The target is an ImmA/IrrE family metallo-endopeptidase from Nocardioides, or possibly one domain of it. The site is a largely helical surface with adjoining loops, and the binder is a nanobody.

Target sequence: MEINPWRRLRELAHVTLLWHDGGSMGHTSHRFQAISLRRGMTWAERRCTVQHELLHLERGWQPLGLRAKDEELVRRETSRLMLPSIETVGEAIAWSHSIEEAADELGVDVYVLRKRLRHLHPAERHYLSRRLTDD

Starting nanobody: EVQLVESGGGVVQPGGSLRLSCVASRIDSDLRNMAWYRQTPGNQRDWLATIVFWVLILYADSVKGRFTVSRDNAKNTVYLQMNSLRPEDTALYYCRDLKTKYWGQGTLVTVSS

The predicted pose of the binder on its target:
């Protein structure tokens, strides 16, 4: 099933959606149960950012000493949720001339694609090594 | 016509190190998607490492931890740093541009006592 962060956000009646200019792509306020998204993002960037902020809401408030670790965990999980098929990722990489082009083909932003590629299971690494050299 | 030029090969003792270079001499190859291979007489070319947009670098189990790929951003040059060399690493080493499928001419590495 293709992931749909906008549908998930709609299902959370208690969550407020806000918009901001400049700065980070997204923010989560646990106190106010709100997600704020930066204006001017591409469709793919908004999709990925909504999923990222939804994960922050689901994980709950984190103490200051754990926020960097929490952010890393959320980025990794976002990349896995948005790009579940290594076969689909492999095809996009094989036919694209740049990581930007591959991200566009996959419907994600470049940060999500990079994160996915940096956190592969061993079977996925084996698959990519064969797909990219045996073609 | 695209040309890839390997260099840096030579003779080294076991346990030694060498750094190989791969330079793309034509505008159609930027080495963001490339692989290193090696070949011994009478055998097929063995895959060693693959570079994917410089985000992901994959290594064959036989060289993992001993070989490292790097680049010079100011030059169209990719490096293969080979450490803890063994006699079985003796081979002709090639780089390959994975988008154009072109091979370099190879550079010979000999590891012997």
């Amino acid at each position: 099933m293709e992931i749909n962060p906008w549908r998930r956000l709609r299902e959370l009646a208690h969550v407020t959606l806000l918009w901001h200019d400049g700065g980070s792509m997204g923010h989560t306020s646990h106190r106010f149960q709100a997600i704020s998204l930066r204006r001017g993002m591409t469709w793919a960037e908004r999709r990925c950012t909504v999923q990222h902020e939804l994960l922050h809401l689901e994980r709950g408030w984190q103490p200051l000493g754990l926020r960097a670790k929490d952010e890393e965990l959320v980025r990794r999980e976002t990349s896995r949720l948005m790009l579940p098929s290594i076969e689909t990722v492999g095809e996009a990489i094989a036919w694209s001339h740049s990581i930007e082009e591959a991200a566009d083909e996959l419907g994600v932003d470049v940060y999500v694609l990079r994160k996915r590629l940096r956190h592969l299971h061993p079977a996925e690494r084996h698959y990519l090594s064969r797909r990219l050299t045996d073609d | 016509e695209v040309q890839l030029v390997e260099s840096g090969g030579g003779v080294v003792q076991p346990g030694g190190s060498l750094r190989l270079s791969c330079v793309a001499s034509r505008i159609d190859s930027d080495l963001r998607n490339m692989a290193w291979y090696r070949q011994t007489p009478g055998n097929q070319r063995d895959w060693l490492a693959t570079i994917v947009f410089w985000v992901l670098i994959l290594y064959a189990d036989s060289v993992k931890g001993r070989f490292t790929v790097s680049r010079d951003n100011a030059k169209n040059t990719v490096y293969l740093q080979m450490n803890s060399l063994r006699p079985e690493d003796t081979a002709l080493y090639y780089c390959r541009d994975l988008k154009t499928k072109y091979w370099g001419q190879g550079t010979l590495v000999t590891v012997s006592s």

All structures and binding changes here come from computation, not laboratory measurement. Residues are numbered sequentially along each chain, not by an antibody scheme. Each variant is made from the baseline, the best design so far, and compared with it.

Problem: Would swapping the baseline for a variant with Thr50 to Ser and Leu98 to Pro improve predicted binding?

Solution: No, it is a lateral change, and the baseline stays. Either residue at CDR2 position 50 only grazes target Thr133, while proline in CDR3 gives up a faint contact with target Leu132.

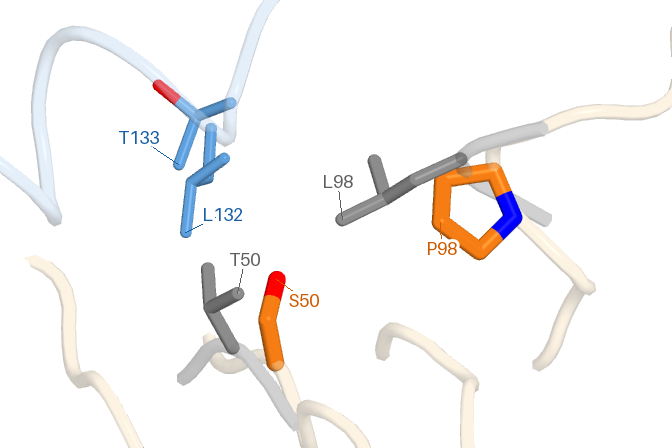
Thr50 to Ser and Leu98 to Pro, with old side chains gray, new ones orange, and target Leu132 and Thr133 blue. Each close-up shows one of several predicted models, with close polar atoms joined by dashes; the text goes by what most predictions agree on, which may be fewer bonds.

Problem: Phe53 to Gln with Leu56 to Lys: keep or toss?

Solution: Toss; predicted binding worsens sharply. In CDR2, Phe53 rests against target Ile93, Ser98 and Ile99, and Leu56 against target Leu120. The variant cannot be placed reliably, perhaps because polar side chains suit these greasy patches poorly.

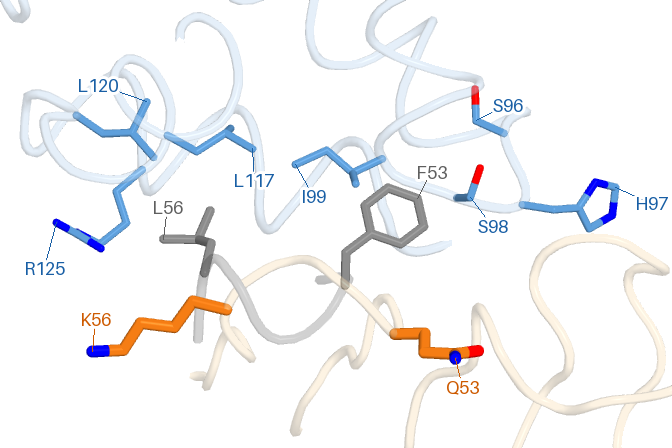
Phe53 to Gln and Leu56 to Lys, with target Ser98, Ile99 and Leu120.

Problem: Determine whether binding rises after Phe53 to Val.

Solution: No, it is predicted to fall. Valine is hydrophobic but apparently too short: of the ring's target partners, it retains only Ile99. Binder Val55 also loses target Arg118.

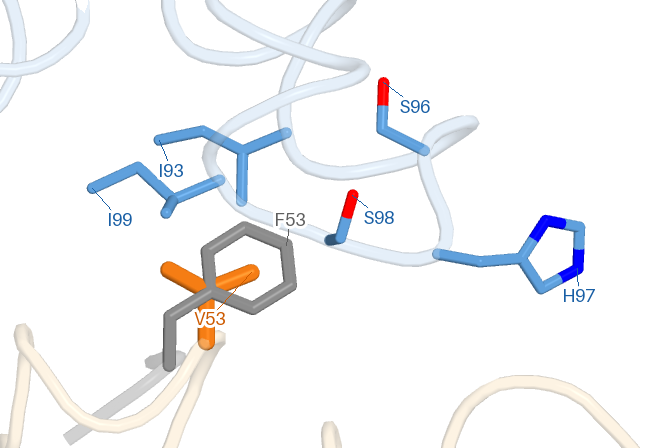
Phe53 to Val, with target Ile93, Ser98 and Ile99.

Problem: Would the Phe53 to Thr variant improve on the baseline?

Solution: No, it is a large predicted setback. The ring's contacts give way to an uncertain binding arrangement. Threonine resembles valine in size but carries a hydroxyl, so it probably adds unwelcome polarity to insufficient reach.

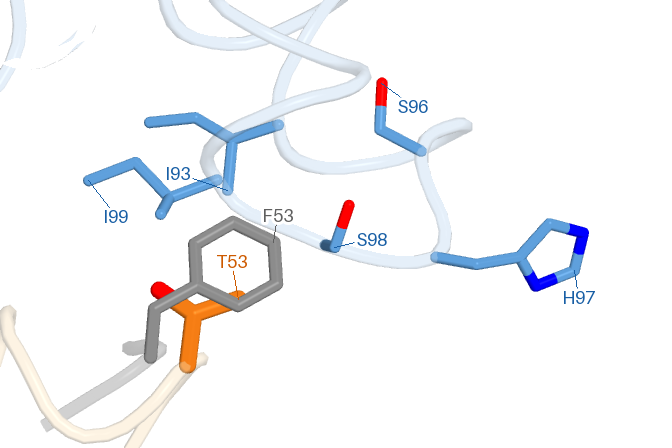
Phe53 to Thr, with target Ile93, Ser98 and Ile99.

Problem: Lys99 to Phe: keep or toss?

Solution: Keep; predicted binding improves, and this becomes the baseline. The CDR3 lysine hydrogen-bonds to the backbone of target Ile93, Ala94 and Ser96, whereas phenylalanine lies against target Trp95, Ser96 and His97. Covering this surface with a ring may cost less than stripping water from a charged amine. The gain comes despite binder Leu56 losing target Leu120.

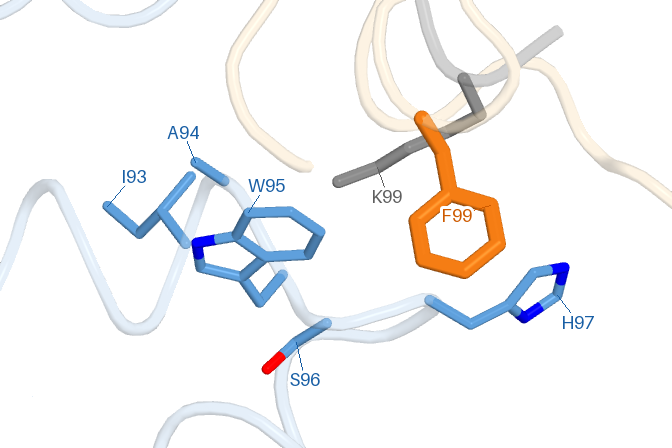
Lys99 to Phe, with target Ile93 through His97.

Problem: Determine whether binding rises after Asn33 to Phe.

Solution: No, computed binding falls steeply. The CDR1 asparagine brushes target Ile93 and Ser96. Phenylalanine instead reaches target Leu132, while binder Phe53 loses target Ala102, suggesting that the added bulk disturbs the neighboring fit.

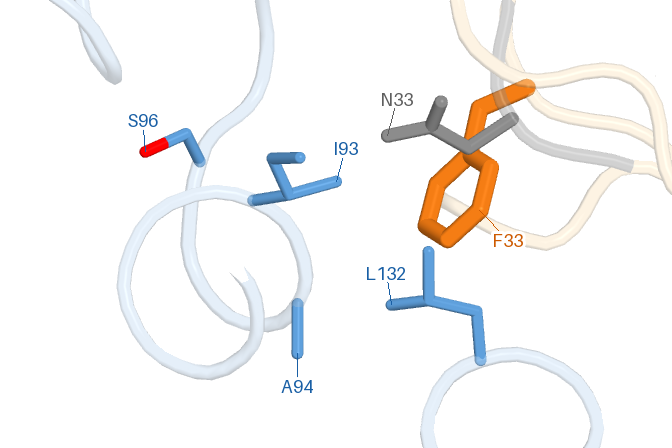
Asn33 to Phe, with target Ile93, Ser96 and Leu132.

Problem: With Phe99 now in the binder, would Phe53 to Val be an improvement?

Solution: No, it is a severe predicted setback. The baseline's Phe53 spans target Ile93, Ser98, Ile99 and Ala102, and valine yields no dependable complex. The CDR3 ring evidently cannot compensate.

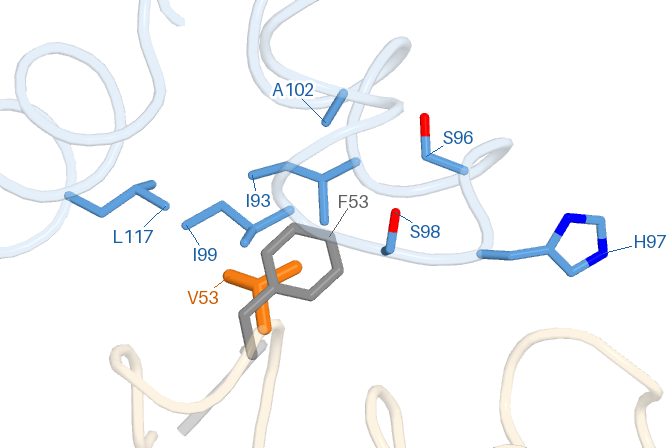
Phe53 to Val, with target Ile93, Ile99 and Ala102.

Problem: Phe53 to Leu: keep or toss?

Solution: Toss; modelled binding is much worse. Leucine is larger than valine, yet it too leaves the binder without a convincing placement. The patch around target Ile93 and Ile99 seems to need a broad, flat ring as well as hydrophobicity.

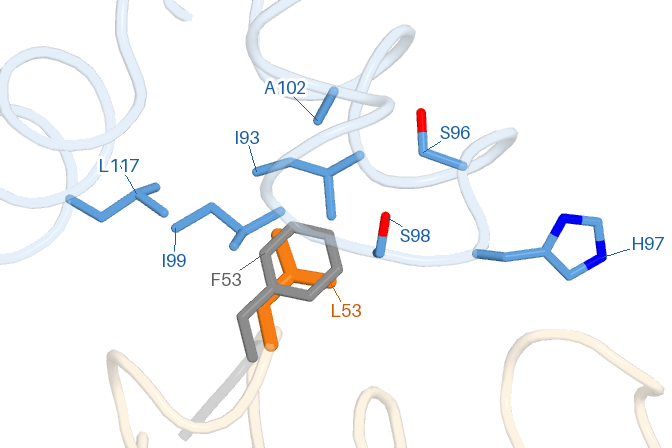
Phe53 to Leu, with target Ile93, Ile99 and Ala102.

Problem: Determine whether binding rises after Ala35 to Arg.

Solution: No, it falls in the prediction. The CDR1 alanine has no lasting target contact, and arginine adds a hydrogen bond to the backbone of target Leu132. However, binder Trp47 and Leu58 lose target Ser129, and Leu58 also loses target Arg125. That lost packing may outweigh the gains.

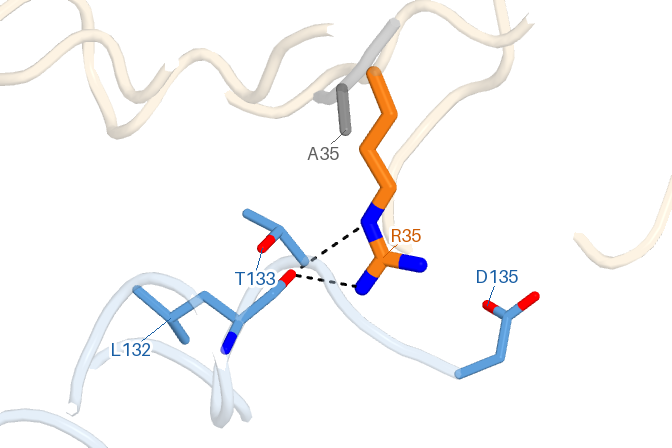
Ala35 to Arg, with target Leu132, Thr133 and Asp135.

Problem: Would a variant with Leu31 to Asp and Ile57 to Phe improve on the baseline?

Solution: Yes, it is a predicted improvement, and both substitutions carry forward. In CDR1, Leu31 has no stable partner, but aspartate touches target Ile99 and hydrogen-bonds to its backbone, despite the like charge of nearby target Glu100. CDR2 position 57 goes from grazing target Arg125 to hydrogen-bonding with it through the binder's backbone. Binder Arg32 also gains a hydrogen bond to target His97. These bonds may explain the gain, though neither substitution is tested alone.

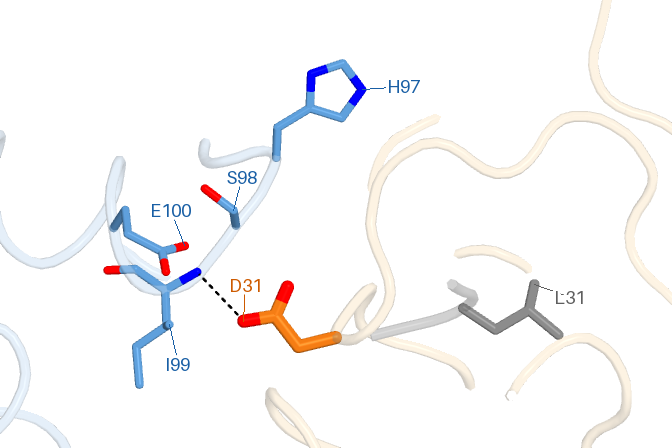
Leu31 to Asp, with the old binder laid onto the new pose beside target His97 through Glu100.

Problem: Phe57 to Met: keep or toss?

Solution: Either; predicted binding is about the same, so the baseline retains Phe57. The hydrogen bond to target Arg125 survives, as makes sense for a bond formed by the binder's backbone.

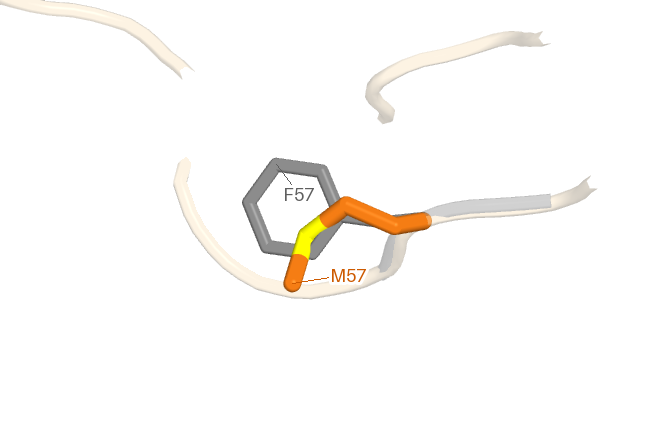
Phe57 to Met, with no target residue near enough to draw.

Problem: Determine whether binding rises after Arg32 to Ser with Leu98 to Gly.

Solution: No, it is predicted to fall sharply. Serine loses the hydrogen bond to target His97, and glycine loses light contacts with target Ala94 and Leu132. Glycine may also loosen CDR3, but this variant cannot separate the effects.

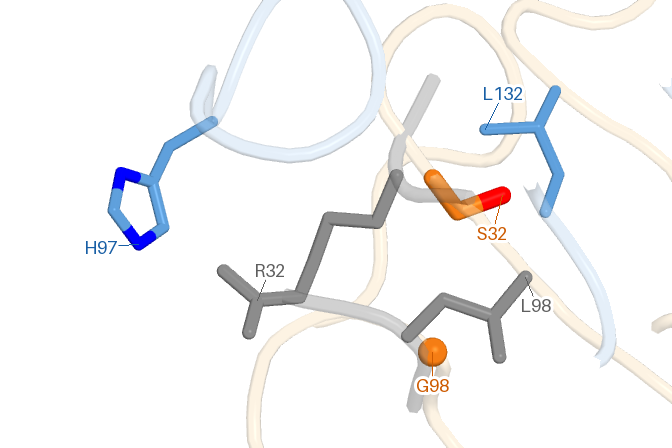
Arg32 to Ser and Leu98 to Gly, with target His97 and Leu132.

Problem: Would pairing Arg32 to Ser with Phe57 to Met improve the design?

Solution: No, it is a predicted setback. Met57 preserves the backbone bond to target Arg125, but the short serine only skims target His97. Since Phe57 to Met is neutral alone, losing the arginine is the likely cause.

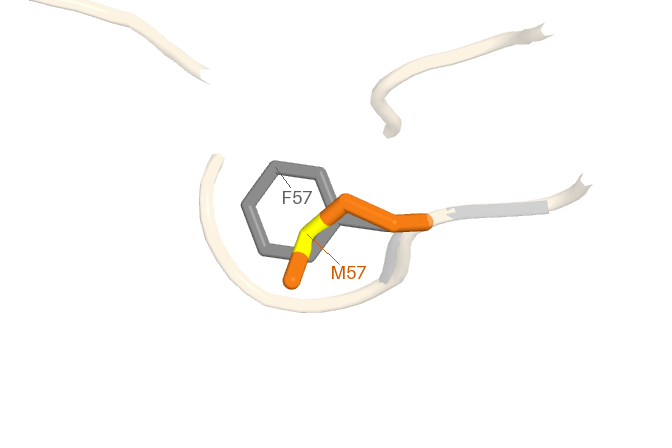
Phe57 to Met, with no target residue within drawing range.

Problem: Val52 to Ile: keep or toss?

Solution: Toss; computed binding worsens. The larger CDR2 side chain keeps target Ile93 and adds target Leu132, but binder Arg32 loses its hydrogen bond to target His97. One extra carbon may be enough to shift a snug interface.

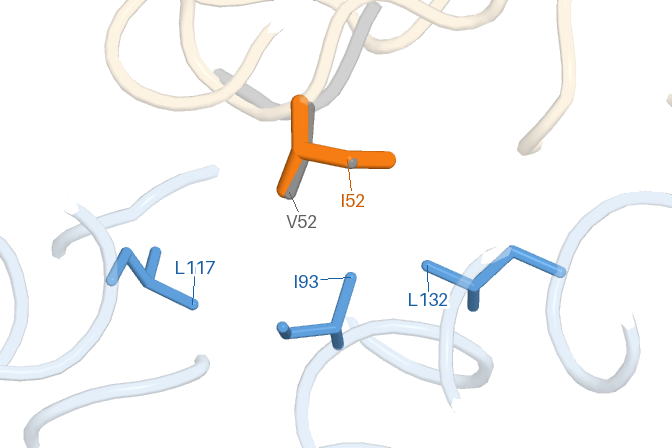
Val52 to Ile, with target Ile93, Leu117 and Leu132.

Problem: Determine whether binding rises after Asn33 to Val with Val52 to Ile.

Solution: No, predicted binding drops greatly. Both original residues sit by target Ile93, and the variant has no trustworthy placement. It fares worse than Val52 to Ile alone, so branching or lost polarity at position 33 probably adds harm.

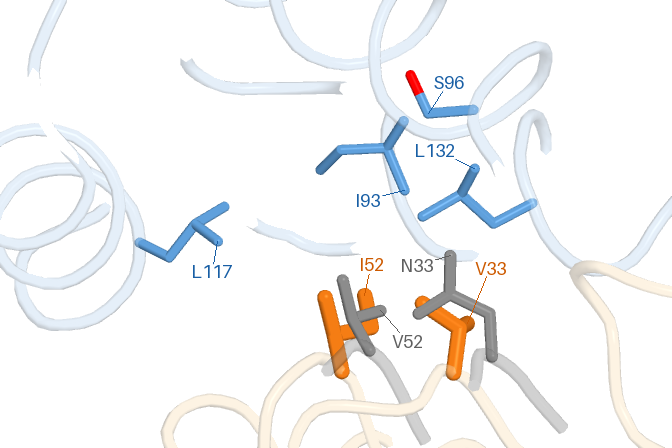
Val52 to Ile and Asn33 to Val, with target Ile93, Ser96 and Leu132.

Problem: Would swapping the baseline for the Lys101 to Leu variant help?

Solution: No, it is a predicted setback. Neither residue at this CDR3 position engages the target consistently, so the contacts do not explain the result.

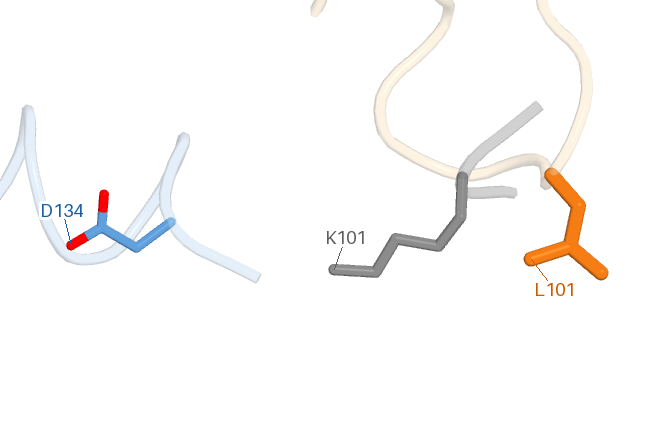
Lys101 to Leu, with target Asp134.

The best design overall carries Leu31 to Asp, Ile57 to Phe and Lys99 to Phe. It is predicted to bind far better than the start, through a confidently modelled interface.

Final nanobody: EVQLVESGGGVVQPGGSLRLSCVASRIDSDDRNMAWYRQTPGNQRDWLATIVFWVLFLYADSVKGRFTVSRDNAKNTVYLQMNSLRPEDTALYYCRDLFTKYWGQGTLVTVSS

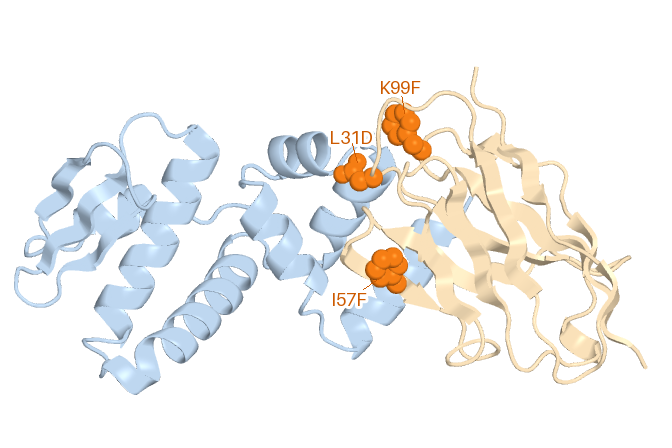
The final complex, with the target pale blue, the binder pale orange and side chains that differ from the start as orange spheres.

The predictions favor a hydrophobic interface built around aromatic rings: binder Phe53 against target Ile93, Ser98, Ile99 and Ala102, and binder Phe99 against target Trp95 through His97. Around them, the binder's compact Val52 and its Trp47, Val55, Leu56 and Leu58 supply further packing.

They also favor specific polar links: binder Asp31 to the backbone of target Ile99, and the long binder Arg32 to target His97. Binder position 57 holds target Arg125 through its own backbone and accepts phenylalanine or methionine. In the final model, binder Tyr37 also bonds to the backbone of target Thr133, and binder Arg96 forms a salt bridge with target Asp135, although neither is tested by substitution.

In the binder, the predictions argue against smaller or polar replacements for Phe53, extra bulk at position 52, hydrophobic replacements for Asn33, arginine at 35, serine at 32 and leucine at 101. A new contact is worth little if making it unsettles those already in place.